# Designing a minibinder for a Sorangium DUF7716 domain

The target is a DUF7716 domain-containing protein from Sorangium, possibly just one domain of the full protein. Its site spans helices, strands and loops, mixing charged side chains with aromatic ones.

Target sequence: MGTPLLKEVLQNWQKYEPDDDIYVPSGTIVTLDTPVTILPFDRHRPRRFEDLEYILSFEQVRDAIVGLEAQLRRETSAEERLAAVLHYARYDAFIDPQHVSVGRLRE

Starting binder, 79 residues: MIEELEELIREWRDDPEIMEFIFRKLPNLLAGIRIMIERGFSPEFVAEIFEIHFGAVIRDIKLRIRREGGWRREKRLRR

Folding the sequences together gives this model.
Amino acid sequence: MGTPLLKEVLQNWQKYEPDDDIYVPSGTIVTLDTPVTILPFDRHRPRRFEDLEYILSFEQVRDAIVGLEAQLRRETSAEERLAAVLHYARYDAFIDPQHVSVGRLRE
Amino acid sequence: MIEELEELIREWRDDPEIMEFIFRKLPNLLAGIRIMIERGFSPEFVAEIFEIHFGAVIRDIKLRIRREGGWRREKRLRR
Repeated sequence: MGTPLLKEVLQNWQKYEPDDDIYVPSGTIVTLDTPVTILPFDRHRPRRFEDLEYILSFEQVRDAIVGLEAQLRRETSAEERLAAVLHYARYDAFIDPQHVSVGRLRE
Repeated sequence: MIEELEELIREWRDDPEIMEFIFRKLPNLLAGIRIMIERGFSPEFVAEIFEIHFGAVIRDIKLRIRREGGWRREKRLRR
């Protein structure tokens, strides 16, 4: 309900609705300490409003984490989850070569 | 899975920006899969990862259609 930190959201990602949108303060560098605003999907809500900016839907966040953990065959930290989410947001791709290299070393 | 892709294509045929998005998403997925093959992961594991991420791509495309239609209308009004 309030404005949780991104760390809390990534640690508890399974408890959030897939259709929800995630907004952050405009112009901020996104970190685990970034306060996030989670709002229901609304096709008419703009990408930026009231000093907030949309970054991803929660469905995309869930997909990034599920894919990461499938590749690594283990649970992941909030730091690893943030990296996966940002990689997807930046490169529009779920498979991060750095994670493939890490998984290979453990095998 | 193929049937889901065919339905998406039929629904988005009139939106060239969405079709351009599809052509980016699928090559990105295949590039990642190619890296896994090059790194020597088993075919069974590669297939599992492909299936998981292909589903994610389909969901992402559906989401963008729902959202970008609204943002495109807003963009057009600003012009």

All structures and binding changes here are computed predictions, not measurements. Each mutant is made from the baseline, the best design so far, and compared with it. Mutations always refer to binder residues.

1. Is R39→A/F45→E/A56→S/R59→M predicted to help binding, hinder it, or neither? It is a major hindrance, leaving no reliable docking. In the baseline, R39 touches target V100, F45 lies against target Q71 and R73, A56 meets target D63 and F94, and R59 forms a salt bridge with target D63. Removing both an aromatic ring and a charge pair could be costly, but no single mutation can be blamed.

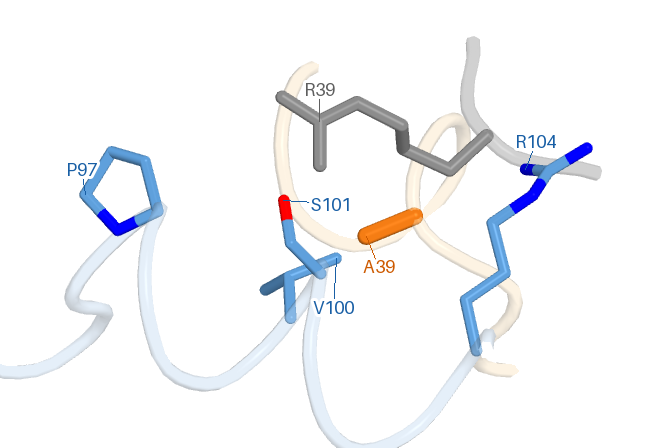
R39→A overlaid on the baseline pose near target P97, V100, S101 and R104, with the old side chain gray, the new one orange and target residues blue. In every panel, a dashed line is a polar contact in that particular model; the text counts only contacts that most of the models share.

2. Does H53→Q/G70→A gain or lose predicted affinity? It gains, and becomes the baseline. H53 touches target G67, F94 and I95, whereas glutamine keeps only F94. Alanine's added methyl reaches target R43, which glycine hardly meets, and may steady the binder's third helix. The pose also shifts: binder I33 and F41 lose hydrophobic contacts, while R39 leaves target V100 for a salt bridge with D96 and a hydrogen bond to Q98. Either mutation could be responsible.

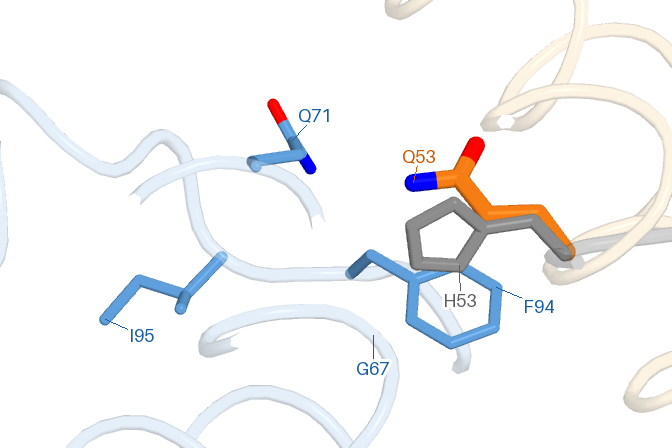
H53→Q with target G67, Q71, F94 and I95.

3. Does F21→Y/R67→F/W71→K compromise predicted binding? Yes, severely, and the placement becomes uncertain. F21 only grazes target D92, but R67 pairs with target D21, and W71 rests against target P46, R47 and Y54. Phenylalanine cannot form that salt bridge and lysine lacks tryptophan's broad ring, so these two are the likelier causes.

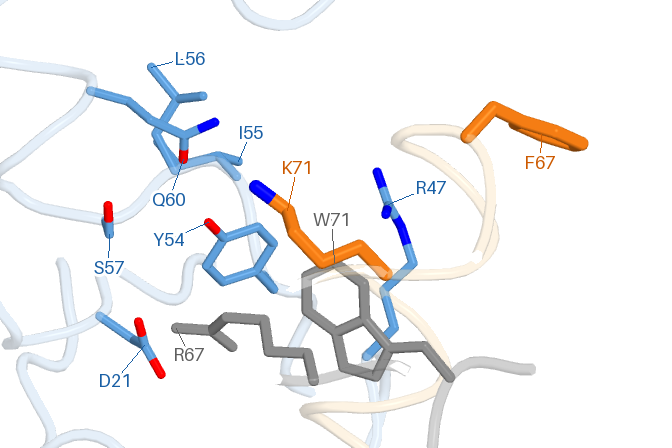
R67→F and W71→K overlaid on the baseline pose, with target D21, R47, Y54 and neighbors.

4. What is the predicted verdict on E38→R/K75→R? It helps, and both mutations carry forward. Neither position holds a steady target contact before or after, and binder K25 even loses its hydrogen bond to target Y88. The contacts do not explain this gain.

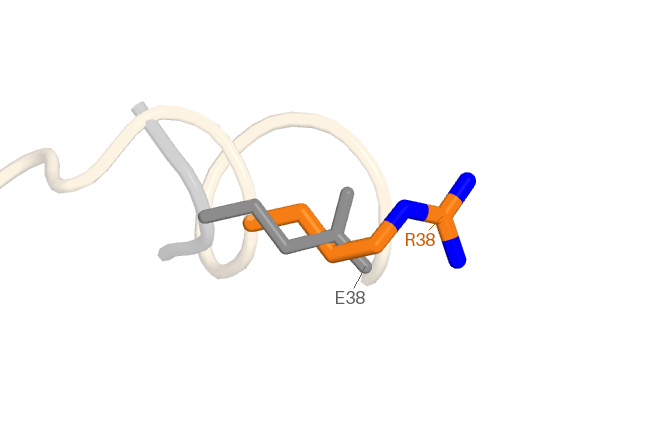
E38→R, with no target residue close enough to draw.

5. Does predicted affinity rise or fall with F21→E/I49→V/R67→E/A70→V? It falls steeply, with no dependable binding arrangement. Glutamates at 21 and 67 would face target D92 and D21, inviting repulsion. Valine shortens I49, which lies against target A70 and Q71, and adds branching to binder A70, now beside target H44. Any of these could contribute.

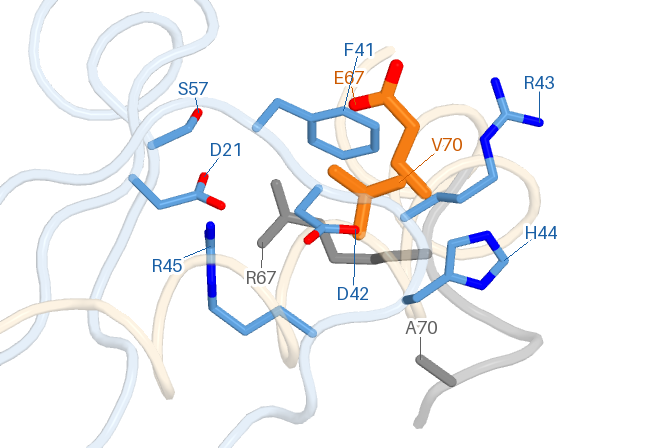
R67→E and A70→V overlaid on the baseline pose, with target D21, F41, H44 and neighbors.

6. Does modelled binding suffer with Q53→F/A56→I/R66→Q/A70→P? Yes, badly, and the docking is unresolved. Q53 and A56 both touch target F94, where bulkier replacements may not fit. Glutamine removes the charge that pairs R66 with target D19, and proline could distort the helix beside target H44.

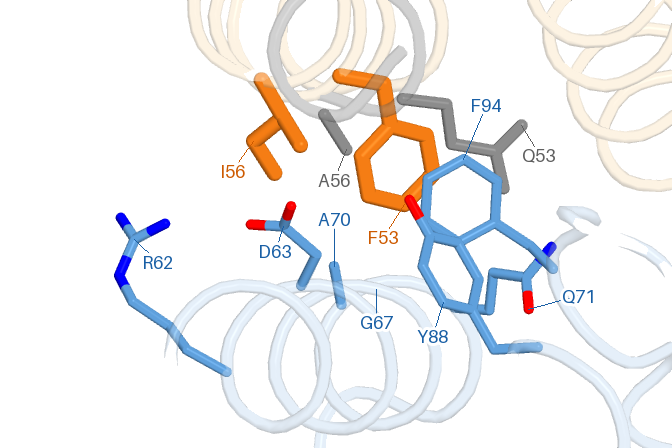
A56→I and Q53→F with target D63, G67, F94 and neighbors.

7. Would F45→L/W71→Q be a predicted help or hindrance? A large hindrance, with no trustworthy pose. F45 covers target Q71 and R73, while W71 covers target P46, R47 and Y54. Flat rings sit well against proline and arginine, and smaller side chains probably cover too little, though the two losses cannot be separated.

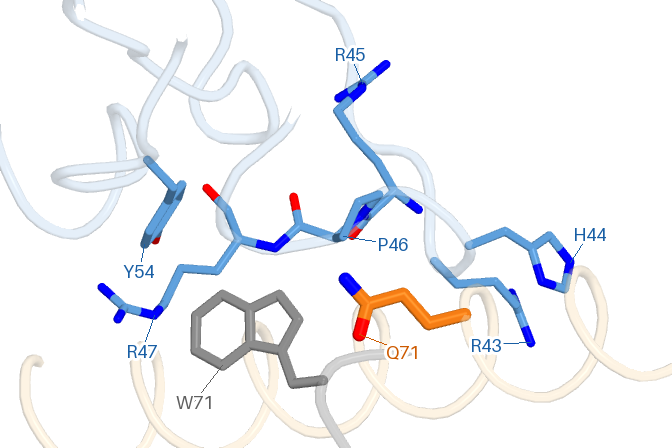
W71→Q overlaid on the baseline pose, with target P46, R47, Y54 and neighbors.

8. Is A56→H/R59→Y/D60→Q/E74→K expected to gain or lose affinity? It loses heavily, and its placement is unclear. Histidine may crowd target F94, and tyrosine gives up the salt bridge to target D63. In the baseline, D60 hydrogen-bonds to target Q60 and Y88, and E74 to the backbone of target R47 and R48. Lysine seems ill suited to that positive loop.

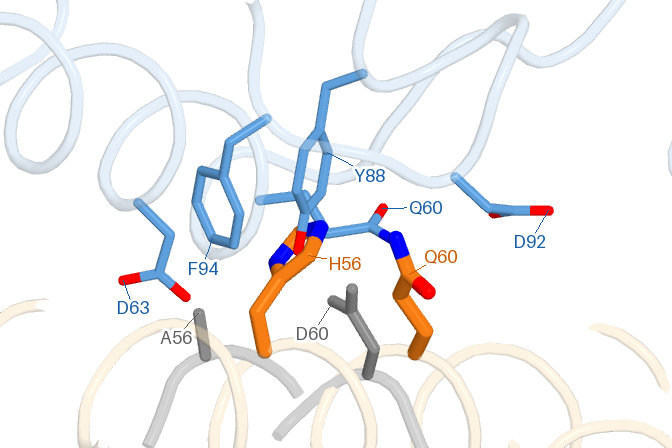
D60→Q and A56→H overlaid on the baseline pose, with target Q60, D63, Y88, D92 and F94.

9. Does F21→K/N28→T/R59→L/R66→E weaken predicted binding? Yes, greatly, leaving no credible docking. N28 hydrogen-bonds to the backbone of target Y91 and D92, which threonine may not reach. R59 and R66 can no longer pair with target D63 and D19, and a possible attraction between K21 and target D92 does not appear to compensate.

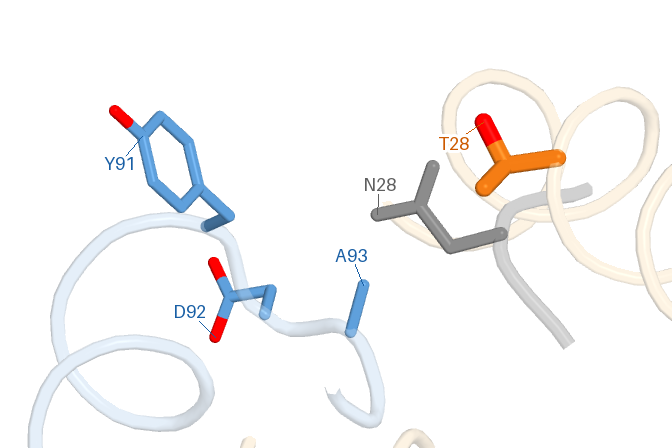
N28→T overlaid on the baseline pose, with target Y91, D92 and A93.

10. Does R39→M/I49→T help or hinder in the model? It hinders greatly. Methionine still touches target Q98 but loses the hydrogen bond to it and the salt bridge to target D96. Threonine keeps target Q71 but loses target A70. Binder K25 and N28 also lose their salt bridge and hydrogen bond, respectively, to target D92, suggesting that the loosening spreads.

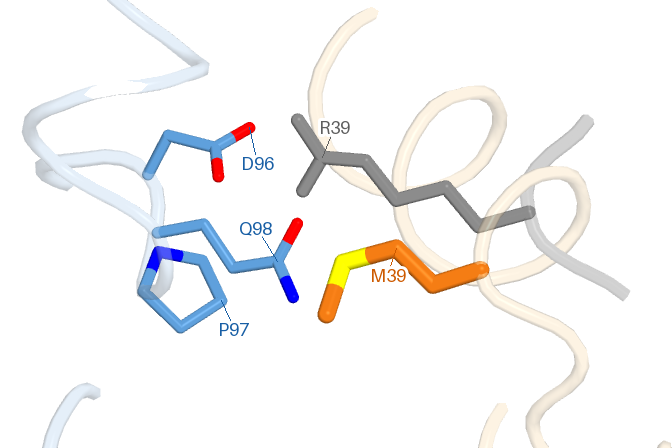
R39→M with target D96, P97 and Q98.

11. Which way does predicted affinity move with R24→I/K25→Y? Far down, and the pose is no longer reliable. Both original side chains, on the binder's second helix, form salt bridges with target D92. Neither replacement is charged, so this aspartate probably needs at least one positive partner.

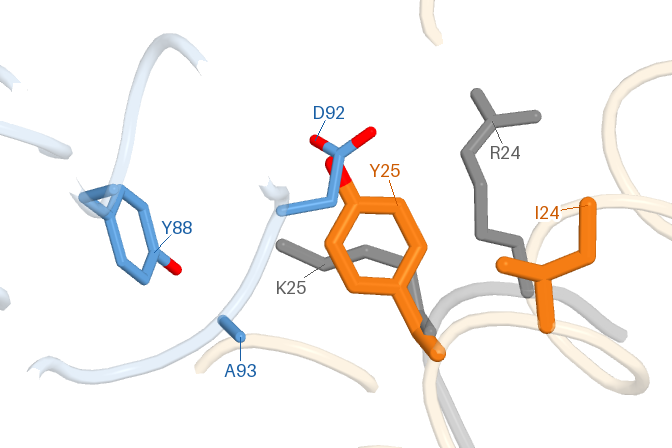
K25→Y and R24→I overlaid on the baseline pose, with target Y88, D92 and A93.

12. Does I35→L/A47→K/R67→K compromise predicted binding? No, it improves it, giving a new baseline. Lysine at 67 retains the salt bridge to target D21 and the contacts with target F41 and Y54, suggesting that either positive side chain serves. L35 just brushes target D96, K47 has no steady contact, and binder K25 loses its salt bridge to target D92. The source of the gain is unclear.

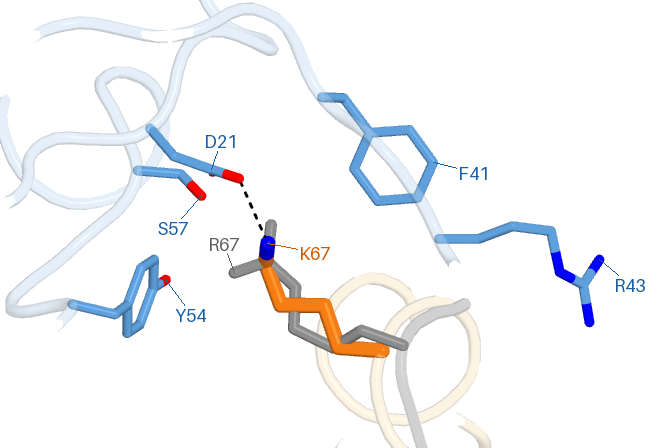
R67→K with target D21, F41, R43, Y54 and S57.

13. Is I49→L/Q53→I/R59→H a help or a hindrance to modelled binding? A severe hindrance, with uncertain docking. Leucine changes the shape presented to target A70 and Q71, and isoleucine puts a branched side chain beside target F94. Histidine, shorter and mostly neutral, is probably a poor substitute in R59's salt bridge to target D63.

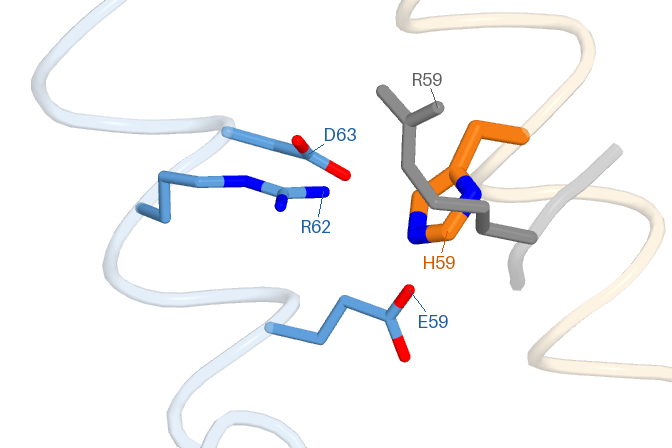
R59→H with target E59, R62 and D63.

14. Does R13→K/I52→L gain or lose predicted affinity? Neither, really, so the baseline stays. Position 13 sits in a loop without steady target contact. I52 only skims target G67 and A70, and leucine skims A70 alone. Conservative swaps at such marginal positions seem to matter little.

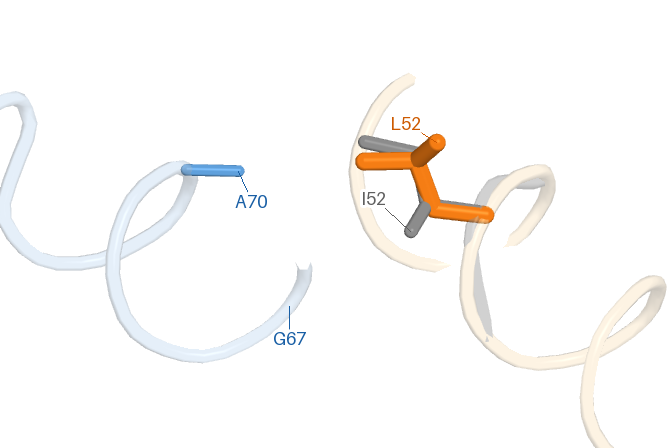
I52→L with target G67 and A70.

15. Does predicted binding suffer with R13→K/P27→S/F41→E/G69→P? No, it improves, and all four carry forward. None of these positions steadily touches the target before or after, so contacts offer no explanation. Replacing proline in the second helix or making the loop at 41 more polar might favor the binder's fold, but that is conjecture.

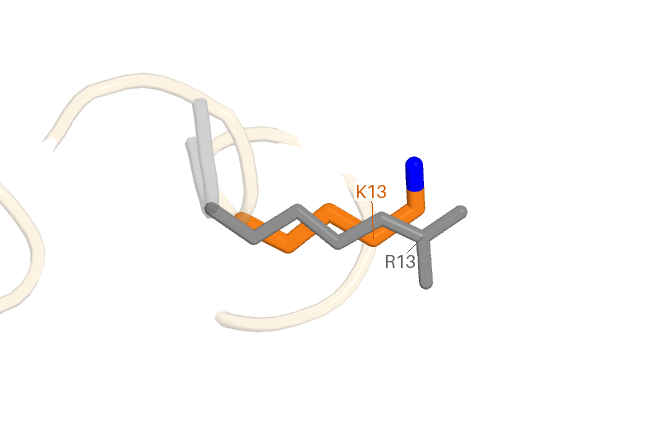
R13→K, with no target residue close enough to draw.

16. What is the predicted verdict on M36→F/Q53→E/R66→M/R73→L? A large hindrance, with no settled placement. Binder M36 and R73 only graze target Q71 and H44, respectively. The likelier problems are a new negative charge beside target F94 and the loss of R66's salt bridge to target D19.

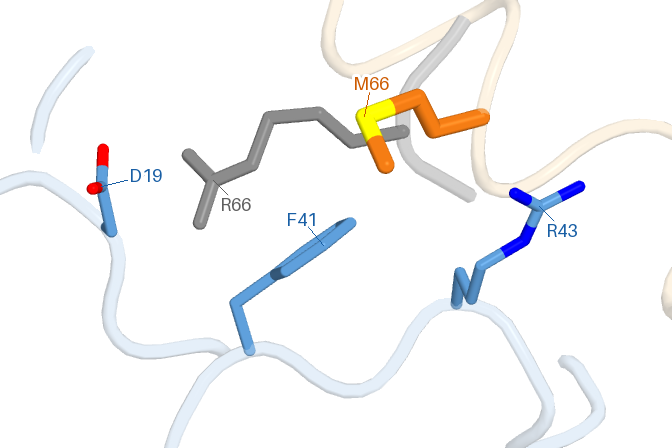
R66→M with target D19, F41 and R43.

17. Is D60→Q/E74→F expected to gain or lose affinity? It loses a great deal. Glutamine keeps the hydrogen bond to target Y88 and removes a like-charge approach to target D63. Phenylalanine still touches target P46 but loses contact with R47 and the backbone hydrogen bonds to R47 and R48. That points toward position 74, although neither mutation is tested alone.

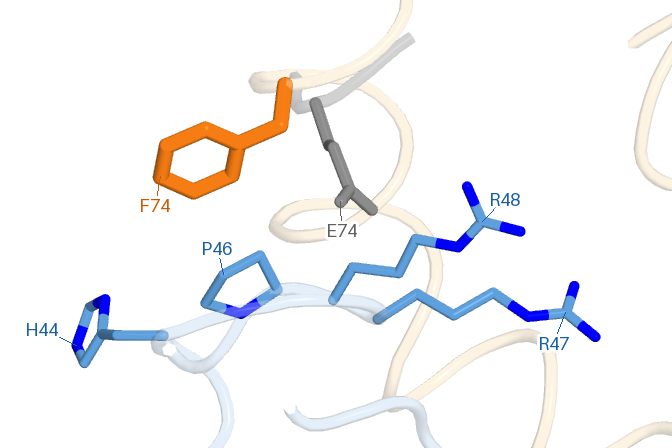
E74→F with target H44, P46, R47 and R48.

The best design overall is mutant 15, which also carries the mutations of mutants 2, 4 and 12. It is predicted to bind far better than the start, with a confidently modelled interface.

Final binder: MIEELEELIREWKDDPEIMEFIFRKLSNLLAGIRLMIRRGESPEFVKEIFEIQFGAVIRDIKLRIRKEPAWRRERRLRR

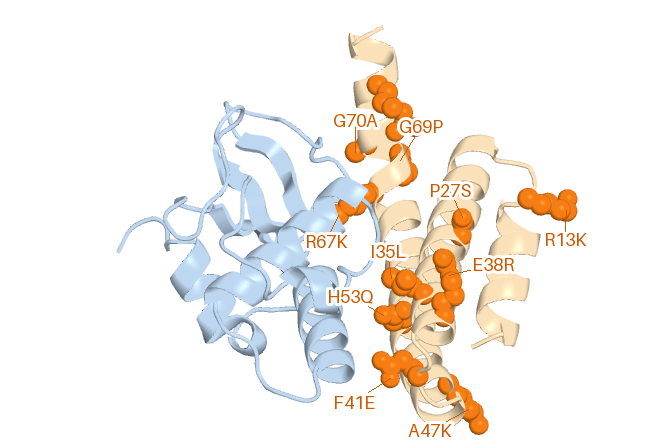
The final complex, with the target pale blue, the binder pale orange and side chains that differ from the start as orange spheres.

What does this target want? Because mutations come in groups, each position's role is an inference. The predictions favor positive side chains facing the target's aspartates: binder R24 and K25 at D92, R39 at D96, R59 at D63, R66 at D19, and lysine or arginine at 67 for D21. They also favor hydrogen bonds from binder N28 to the target backbone at Y91 and D92, from D60 to target Y88, and from E74 to the target backbone at R47 and R48.

For shape, they favor binder F45 and I49 against target A70, Q71 and R73, W71 against target P46, R47 and Y54, glutamine at 53, and small alanines at 56 and 70. They argue against neutralizing or reversing the paired charges, replacing the two aromatic rings, or adding bulk near target F94. Positions without steady target contact appear to leave the most room for change.